# Tuning a minibinder against a phage protein

The target is a phage protein: MCSAYNEPSFSERVQCYISRKEEIEAEYKSKMKALNEEAAADIIANCPIKVGDVYVTESNNAWGVKRQYYKVAKLEANVDGTVVAYGYKRKLDKTWGKRDNIFMFVASIYNDFNIKKFTKVENYDS

The starting minibinder: GEDQVKDYEPEQQILLLRFFITKSGQRVSDLEDERRRSGSGRRRRELARQIAATQRRITRNTIRLIRVLMQ

Backbone model:
Amino acid sequence: MCSAYNEPSFSERVQCYISRKEEIEAEYKSKMKALNEEAAADIIANCPIKVGDVYVTESNNAWGVKRQYYKVAKLEANVDGTVVAYGYKRKLDKTWGKRDNIFMFVASIYNDFNIKKFTKVENYDS
Amino acid sequence: GEDQVKDYEPEQQILLLRFFITKSGQRVSDLEDERRRSGSGRRRRELARQIAATQRRITRNTIRLIRVLMQ
């Protein structure tokens, strides 16, 4: 009597398969997230570009060298070895710009984090 | 940001666009998890707006990526 009413219907079995699929997908997502976070942190830690670093680009004209300075504010990395650095441009009064005045590009581990056109300024605040 | 991608060589544009799509996808997943945990109707609506905005970024960057790949 109770056991007959407790047997799963076909639709209840299908719901069980759906639930089991969702549990597996959630576990996979959790594990992938943990791996992505671990790898990103490791890549950033081994990246020669650091928050606070200052970089300069140069352009030449008939009257001399024009320089634009950038300060690294943030790094993001992906498990594929790509790092993107975000920074502030230095203003004419030599203070740093706000968030709407920023950009900085970085390459991947596969080109040794080469930032073409940008040269690191050693001891900027010294 | 993302508006400076056009200043790069095509191979670098591909790398940057894939990077932004991947990060935006991770953000959507995180926002969806937070929305599932939220009991507040106001918070759930705010998270839904953030998810939609992030999905629009994915769509935009995917279209840009396709354009670069078709060149």
């Amino acid at each position: 009597m109770c056991s007959a009413y407790n047997e799963p219907s076909f639709s209840e079995r299908v719901q069980c398969y759906i639930s089991r699929k969702e549990e597996i997908e959630a576990e996979y997502k959790s594990k992938m997230k943990a791996l992505n976070e671990e790898a990103a942190a490791d890549i950033i830690a081994n990246c020669p570009i650091k928050v606070g670093d200052v970089y300069v680009t140069e352009s030449n004209n008939a009257w001399g060298v024009k320089r634009q300075y950038y300060k690294v504010a943030k790094l993001e990395a992906n498990v594929d070895g790509t790092v993107v650095a975000y920074g502030y441009k230095r203003k004419l009064d030599k203070t740093w710009g706000k968030r709407d005045n920023i950009f900085m590009f970085v390459a991947s581990i596969y080109n040794d984090f080469n930032i073409k056109k940008f040269t690191k300024v050693e001891n900027y605040d010294s | 940001g993302e508006d400076q991608v056009k200043d790069y060589e095509p191979e670098q544009q591909i790398l940057l666009l894939r990077f932004f799509i991947t990060k935006s996808g991770q953000r959507v997943s995180d926002l969806e998890d937070e929305r599932r945990r939220s009991g507040s109707g106001r918070r759930r609506r705010e998270l839904a707006r953030q998810i939609a905005a992030t999905q629009r970024r994915i769509t935009r960057n995917t279209i840009r990526l396709i354009r670069v790949l078709m060149q």

All structures and binding effects here are model predictions, and experiments might show otherwise.

## Helix 2 and the loop before it

Problem: Binder F19 rests against target E76, A77, N78, T82 and V84, while binder S29 hydrogen-bonds to target K29 and binder D33 grazes it. Would F19L/S29N/D33S hurt how this binder sticks?

Solution: Yes, it's predicted to hurt badly. No reliable pose emerges. Leucine may be too small to replace the ring, though the other substitutions could contribute.

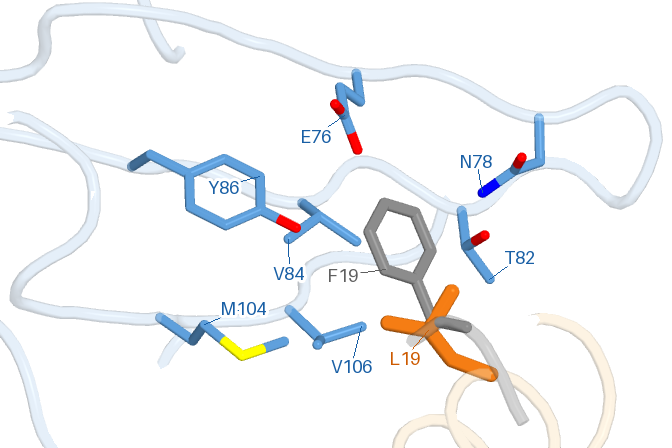
F19L with target E76, N78, T82 and V84, showing the old side chain in gray, the new in orange and target residues in blue. Here and below, any dashes link polar atoms that lie close in one sampled model; the text follows the consensus of the predictions, so the two can differ.

Problem: Binder Q4 hydrogen-bonds to the target's I102 backbone and touches its F103. Binder Q12 has no lasting contact, and F20 skims target Y86. Does Q4N/Q12H/F20T strengthen binding?

Solution: No, predicted binding gets weaker. The binder cannot be placed with confidence, so no contacts explain the loss.

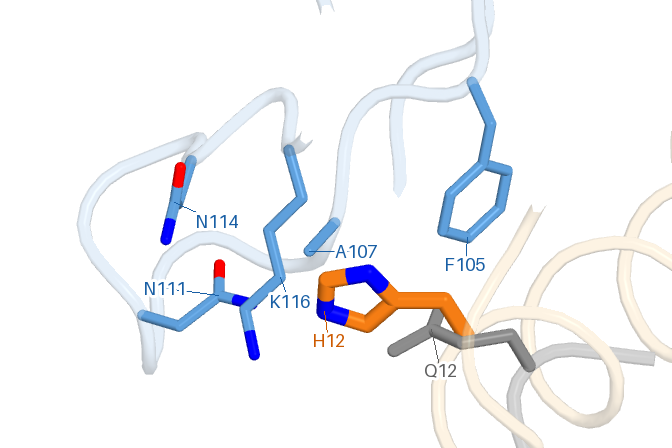
Q12H with target F105, N111 and N114.

Problem: Y8, in the binder's loop, lies against target F103, while binder Q12 has no steady partner. Would Y8F/Q12E disrupt binding?

Solution: No, it is predicted to enhance binding, and this variant becomes the current lead. F8 settles on target M104 and binder L16 gains target V84, though binder Q4 leaves target F103. E12 remains unpartnered. Dropping the hydroxyl may suit this greasy patch, but neither substitution is tested alone.

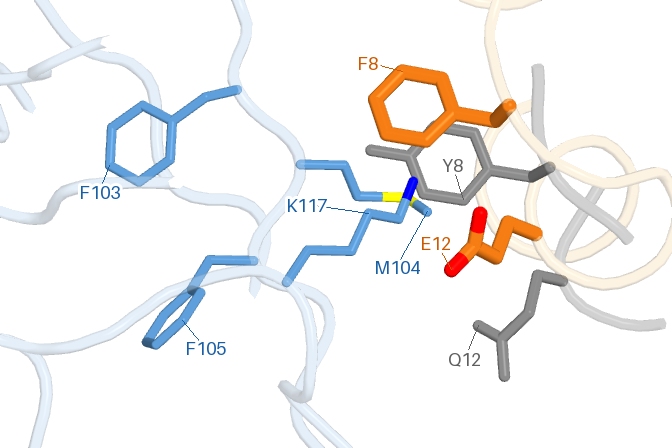
Y8F/Q12E with target F103, M104, F105 and K117.

Problem: V5, in the binder's helix 1, makes no stable contact, and S29 now only brushes target K29. Is V5I/S29D an improvement over the current lead?

Solution: No, it's computed to be on par and is not kept. I5 grazes target I102, and D29 is unengaged. Binder F8 gains target I102 and binder K23 gains target N78, perhaps offsetting the lost salt bridge between binder D30 and target K33.

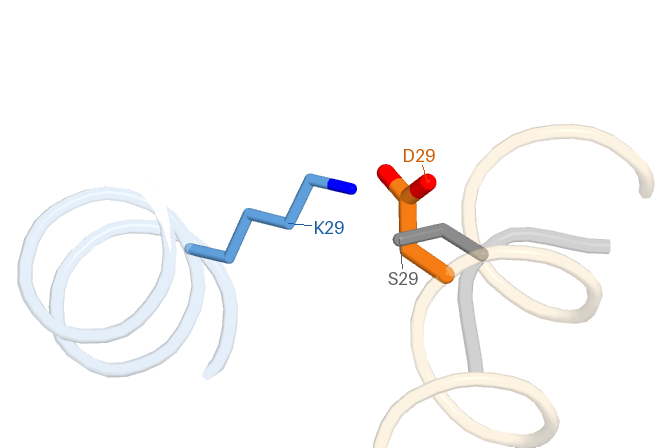
S29D with target K29.

Problem: Along helix 2, binder L15 touches target V106, Q26 skims target N36 and N78, and D30 pairs with target K33. Does L15Y/Q26L/D30L make this a better binder?

Solution: No, the prediction is a worse one. In a shifted pose, Y15 keeps target V106, L26 brushes target N36 and L30 lies against target K33. Binder D33 gains target K29, while T22 loses target N78. The missing salt bridge is a doubtful explanation, since the previous variant loses it without net harm.

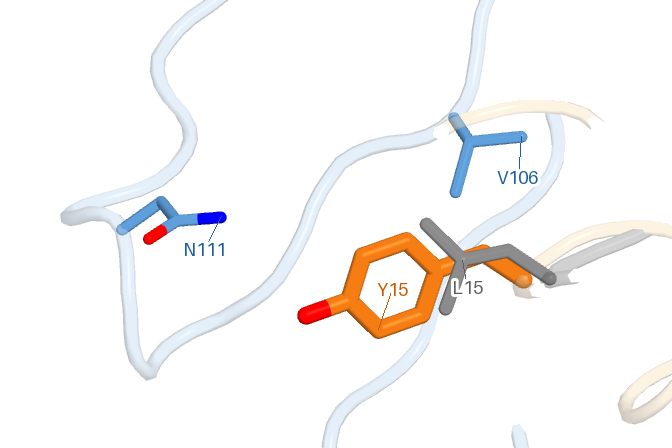
L15Y with target V106 and N111.

## Across the target's strands

Problem: Binder F8 and L16 both contact target M104, L16 also meets target V84, and E12 is free. Would F8Y/E12I/L16I bind more weakly than the current lead, or more strongly?

Solution: More weakly, the model predicts. The binder moves and I12 finds target F113, but Y8 makes only glancing contacts and I16 disengages. Binder S29 regains its hydrogen bond to target K29. Looser packing at positions 8 and 16 plausibly outweighs the gains.

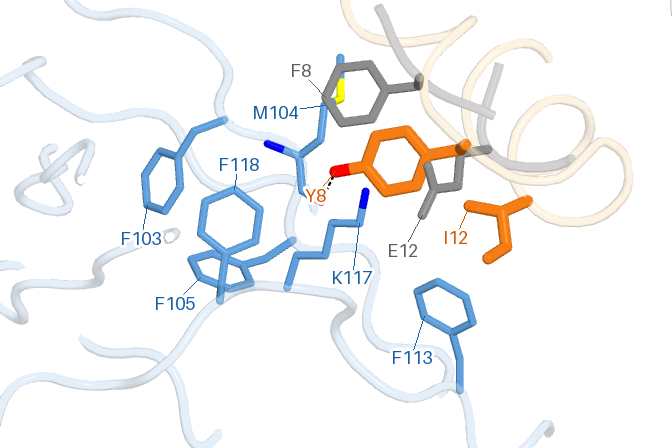
F8Y/E12I with target F103, M104, F105 and F113.

Problem: Binder G1 grazes target I102, F19 covers the strands around target N78, and K23 hydrogen-bonds to the target's A77 backbone. Would G1A/F19L/K23W hurt binding?

Solution: Yes, it's predicted to hurt. With the binder repositioned, A1 meets target Y86 and I102, and W23 covers target E76, A77 and V84. However, L19 retains only target N78 and T82, and the backbone bond disappears. Tryptophan seems mostly to reclaim surface that F19 already covered.

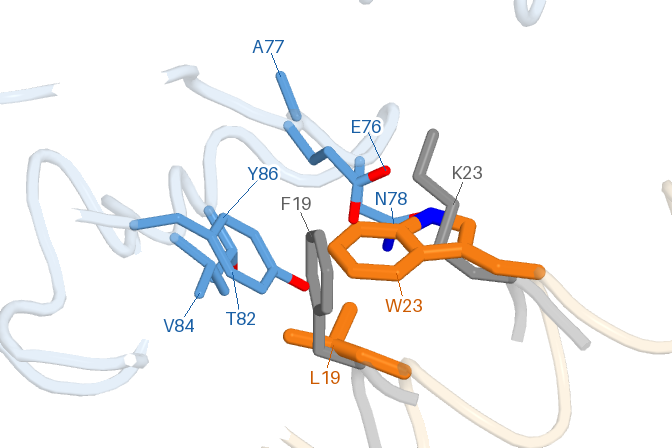
F19L/K23W with target E76, A77, N78, T82 and V84.

Problem: Binder K23 bonds to the target's A77 backbone, and Q26 lightly touches target N36 and N78. Does K23A/Q26N strengthen binding?

Solution: No, computed binding weakens. Neither shorter side chain holds a contact, and binder F8 loses target M104. Alanine cannot supply lysine's side-chain hydrogen bond, which probably accounts for some of the cost.

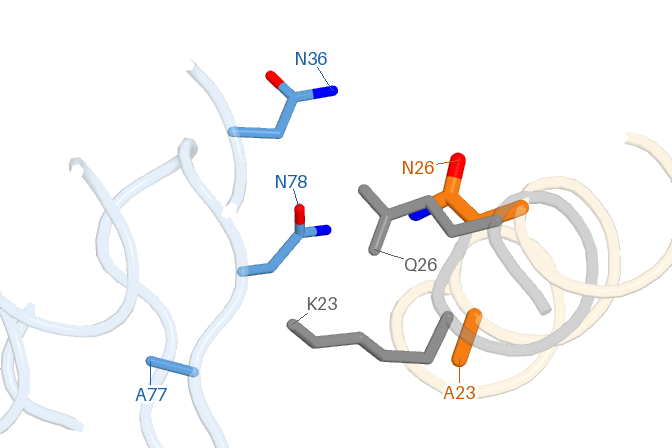
K23A/Q26N with target N36, A77 and N78.

Problem: Binder E12 has no regular partner, while L16 sits on target V84 and M104. Would E12I/L16M disrupt binding?

Solution: Yes, binding is expected to suffer. Both new side chains gather on target F105, position 16 gives up its former partners, and binder T22 loses target N78. Extra hydrophobic contact at one spot apparently fails to replace packing across the strands.

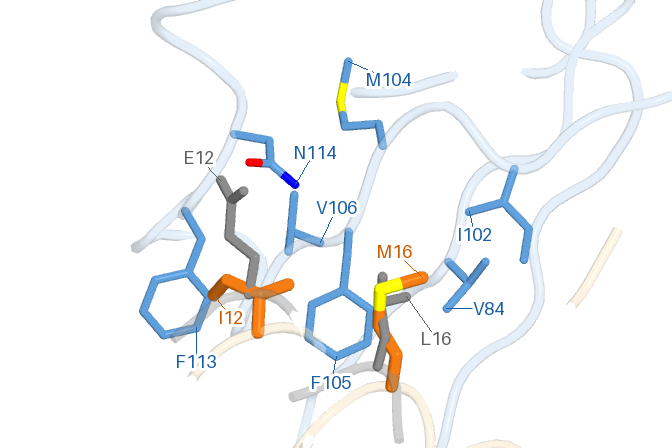
E12I/L16M with target V84, M104 and F105.

## Helix 1 and the patch around target F105

Problem: Binder Q4 bonds to the target's I102 backbone, L15 touches target V106, and S29 brushes target K29. Is Q4D/L15I/S29D an improvement over the current lead?

Solution: Yes, a predicted improvement, and all three substitutions carry forward. D4 keeps the backbone bond and nestles against target N101 and I102, I15 meets target F105 and A107, and D29 still only brushes target K29. As the pose adjusts, binder F8 trades target M104 for I102 and F103, binder E12 reaches target F105, and binder D30 loses its salt bridge. Closer packing along this target strand may explain the gain.

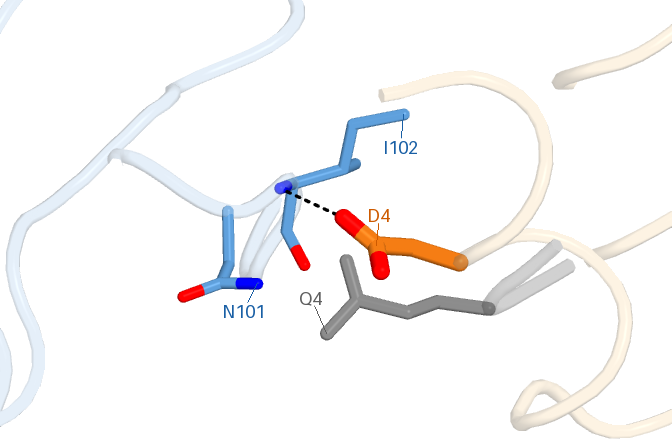
Q4D with target N101 and I102.

Problem: Binder E12 now touches target F105 and forms a salt bridge with target K117. Binder Q26 rests on target N36, and binder R36 sits near the similarly charged target K29. Does E12M/Q26N/R36S make this a better binder?

Solution: No, it is modelled as a worse one. M12 contacts target V106, F113 and N114, N26 hardly reaches target N36, and S36 is free. Losing the salt bridge and glutamine's reach may cost more than relieving the repulsion saves.

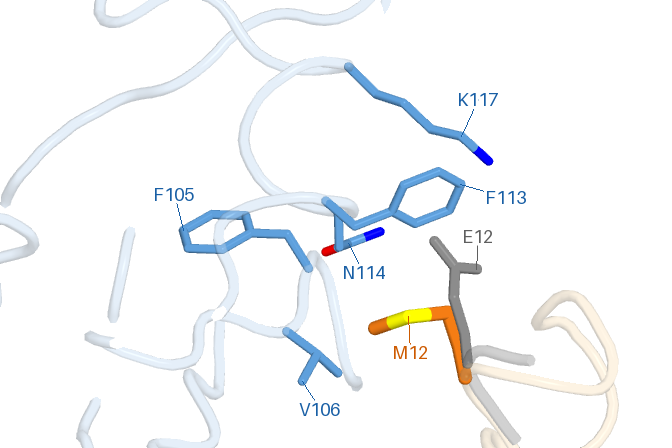
E12M with target F105, V106, F113, N114 and K117.

Problem: Binder I15 lies on target F105 and A107, F19 spans the patch around target N78, and T22 skims that same asparagine. Would I15A/F19R/T22N bind more weakly or more strongly?

Solution: Far more weakly, by prediction. A15 keeps only target F105, and N22 disengages. R19 hydrogen-bonds to the target's T82 and E76 backbone, but packs only against its V84. The shifted binder swaps salt bridges and loses K23's bond to target A77. New polar contacts seem a poor exchange for broad aromatic coverage.

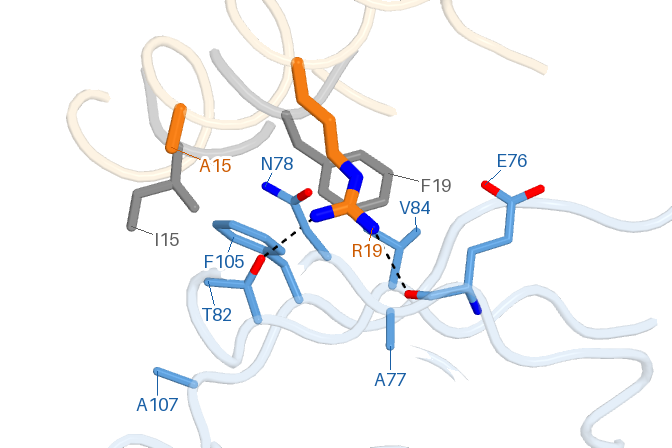
I15A/F19R with target E76, T82, V84, F105 and A107.

Problem: Neither V5 in the binder's helix 1 nor R18 in its helix 2 contacts the target consistently. Would V5I/R18H hurt binding?

Solution: No, it's actually predicted to help, giving a new current lead. I5 grazes target I102 and H18 grazes target Y110. Binder E12 gains a hydrogen bond to target N114, while Q26 leaves target N36. Such light contacts don't clearly explain the gain.

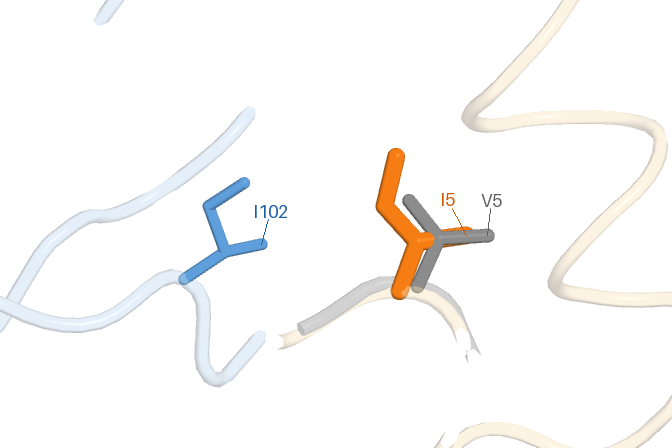
V5I with target I102.

## The binder's loop and its neighbors

Problem: Binder D4 touches target N101 and bonds to the target's I102 backbone. Binder F8 sits among target I102, F103, F105 and N114, and D30 leans on target K33. Does D4E/F8M/D30N strengthen binding?

Solution: No, predicted binding gets much weaker. N30 keeps its contact, but E4 loses the backbone bond, M8 finds no lasting partner, and binder E12 loses its bond to target N114. Flexible methionine probably cannot stand in for a flat ring, and glutamate may fit less well than aspartate.

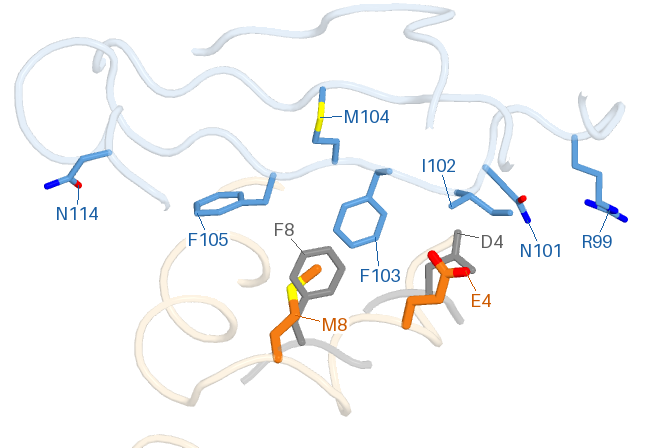
D4E/F8M with target N101, I102, F103, F105 and N114.

Problem: Binder F8 occupies that same site by target F103 and F105, while F20 now presses on target Y86 and I102. Would F8L/F20D disrupt binding?

Solution: Yes, severe disruption is predicted, with no dependable pose. Removing both rings and putting a charge beside hydrophobic surface are plausible causes, but their effects cannot be separated.

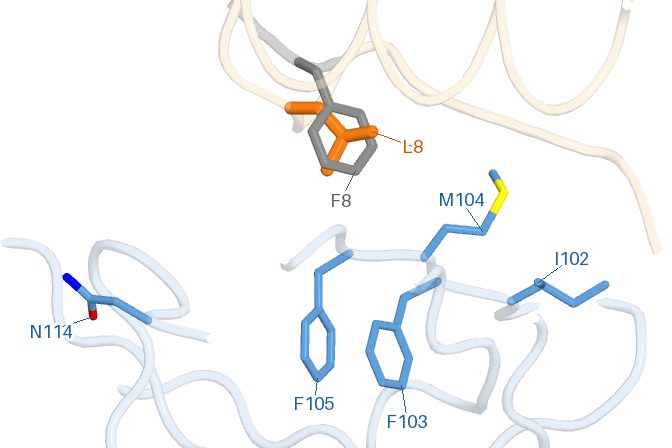
F8L with target I102, F103, F105 and N114.

Problem: Binder G1 skims target R99, D100 and I102, loop residue E9 just reaches target K117, and binder R37 has no steady partner. Is G1S/E9D/R37Q an improvement over the current lead?

Solution: Yes, a computed improvement, and it takes over as the current lead. D9 forms a salt bridge with target K117, while S1 and Q37 behave like their predecessors. The shorter acid may position its charge better, although it is not tested alone.

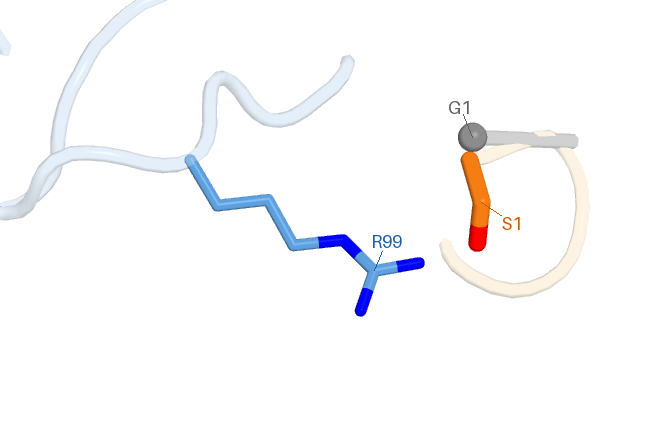
G1S with target R99.

## Along helices 2 and 3

Problem: Binder F19 covers target E76, A77, N78, T82 and V84. Binder Q26 now touches target N36 and hydrogen-bonds to target N78. Does F19T/Q26T make this a better binder?

Solution: No, it is predicted to be far worse, and its placement is uncertain. Threonine is probably too small to provide either the ring's coverage or glutamine's reach.

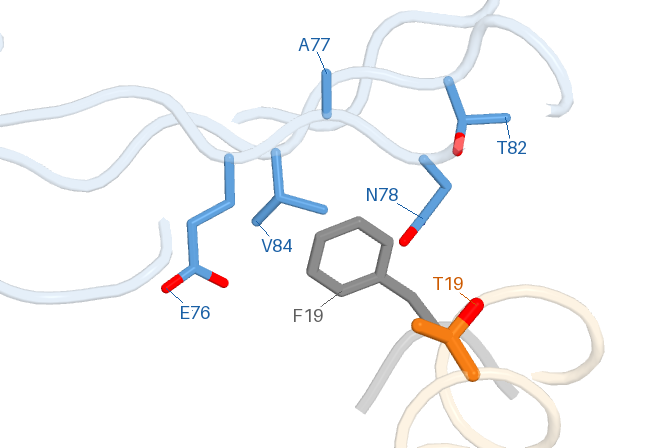
F19T with target E76, A77, N78, T82 and V84.

Problem: Binder S24 in helix 2 and Q55 in helix 3 both lack stable target contacts. Would S24G/Q55R bind more weakly or more strongly?

Solution: Probably neither. Predicted binding is roughly equal, so the current lead stays. Neither new residue engages the target, which likely explains the tie, although binder R36 no longer sits close to target K29.

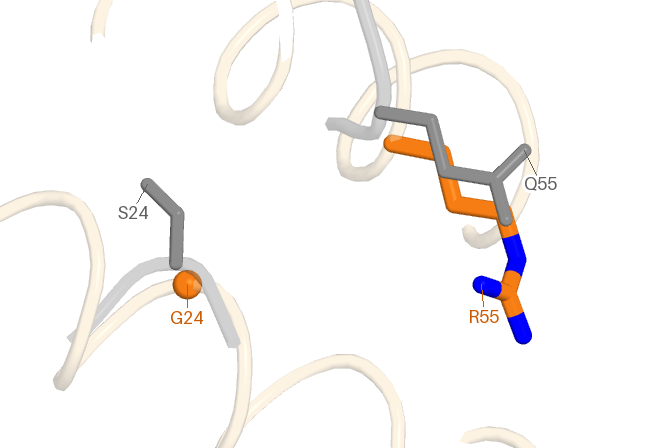
S24G/Q55R, with no target residue near enough to draw.

## The whole interface

The best design is the G1S/E9D/R37Q variant, which with its inherited substitutions carries G1S/Q4D/V5I/Y8F/E9D/Q12E/L15I/R18H/S29D/R37Q. It is predicted to bind far better than the start, with a confidently modelled interface.

Its sequence: SEDDIKDFDPEEQIILLHFFITKSGQRVDDLEDERRQSGSGRRRRELARQIAATQRRITRNTIRLIRVLMQ

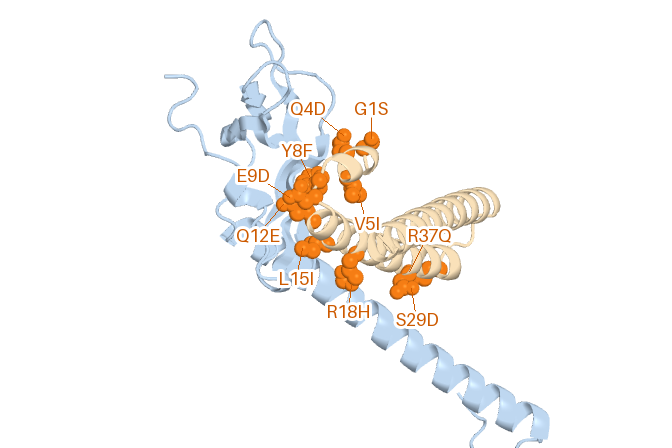
The final complex, with the target in pale blue, the binder in pale orange and side chains that differ from the start as orange spheres.

The predictions favor a binder that lays aromatic rings across the target's strands: F8 against target I102, F103 and F105, F19 over the patch around target N78 and V84, and F20 on target Y86 and I102. Aliphatic I15 and L16 fill in around target F105.

Around that core, they favor polar side chains of suitable reach. Binder D4 and K23 hydrogen-bond to the target backbone at I102 and A77, the binder's acids D9 and E12 pair with target K117, and binder H18 and Q26 bond to target Y110 and N78.

Because substitutions come in groups, the warnings are inferences. The predictions argue against replacing the phenylalanines with smaller, flexible or charged residues, making position 12 hydrophobic, swapping out L16, or giving up the long polar side chains at 23 and 26.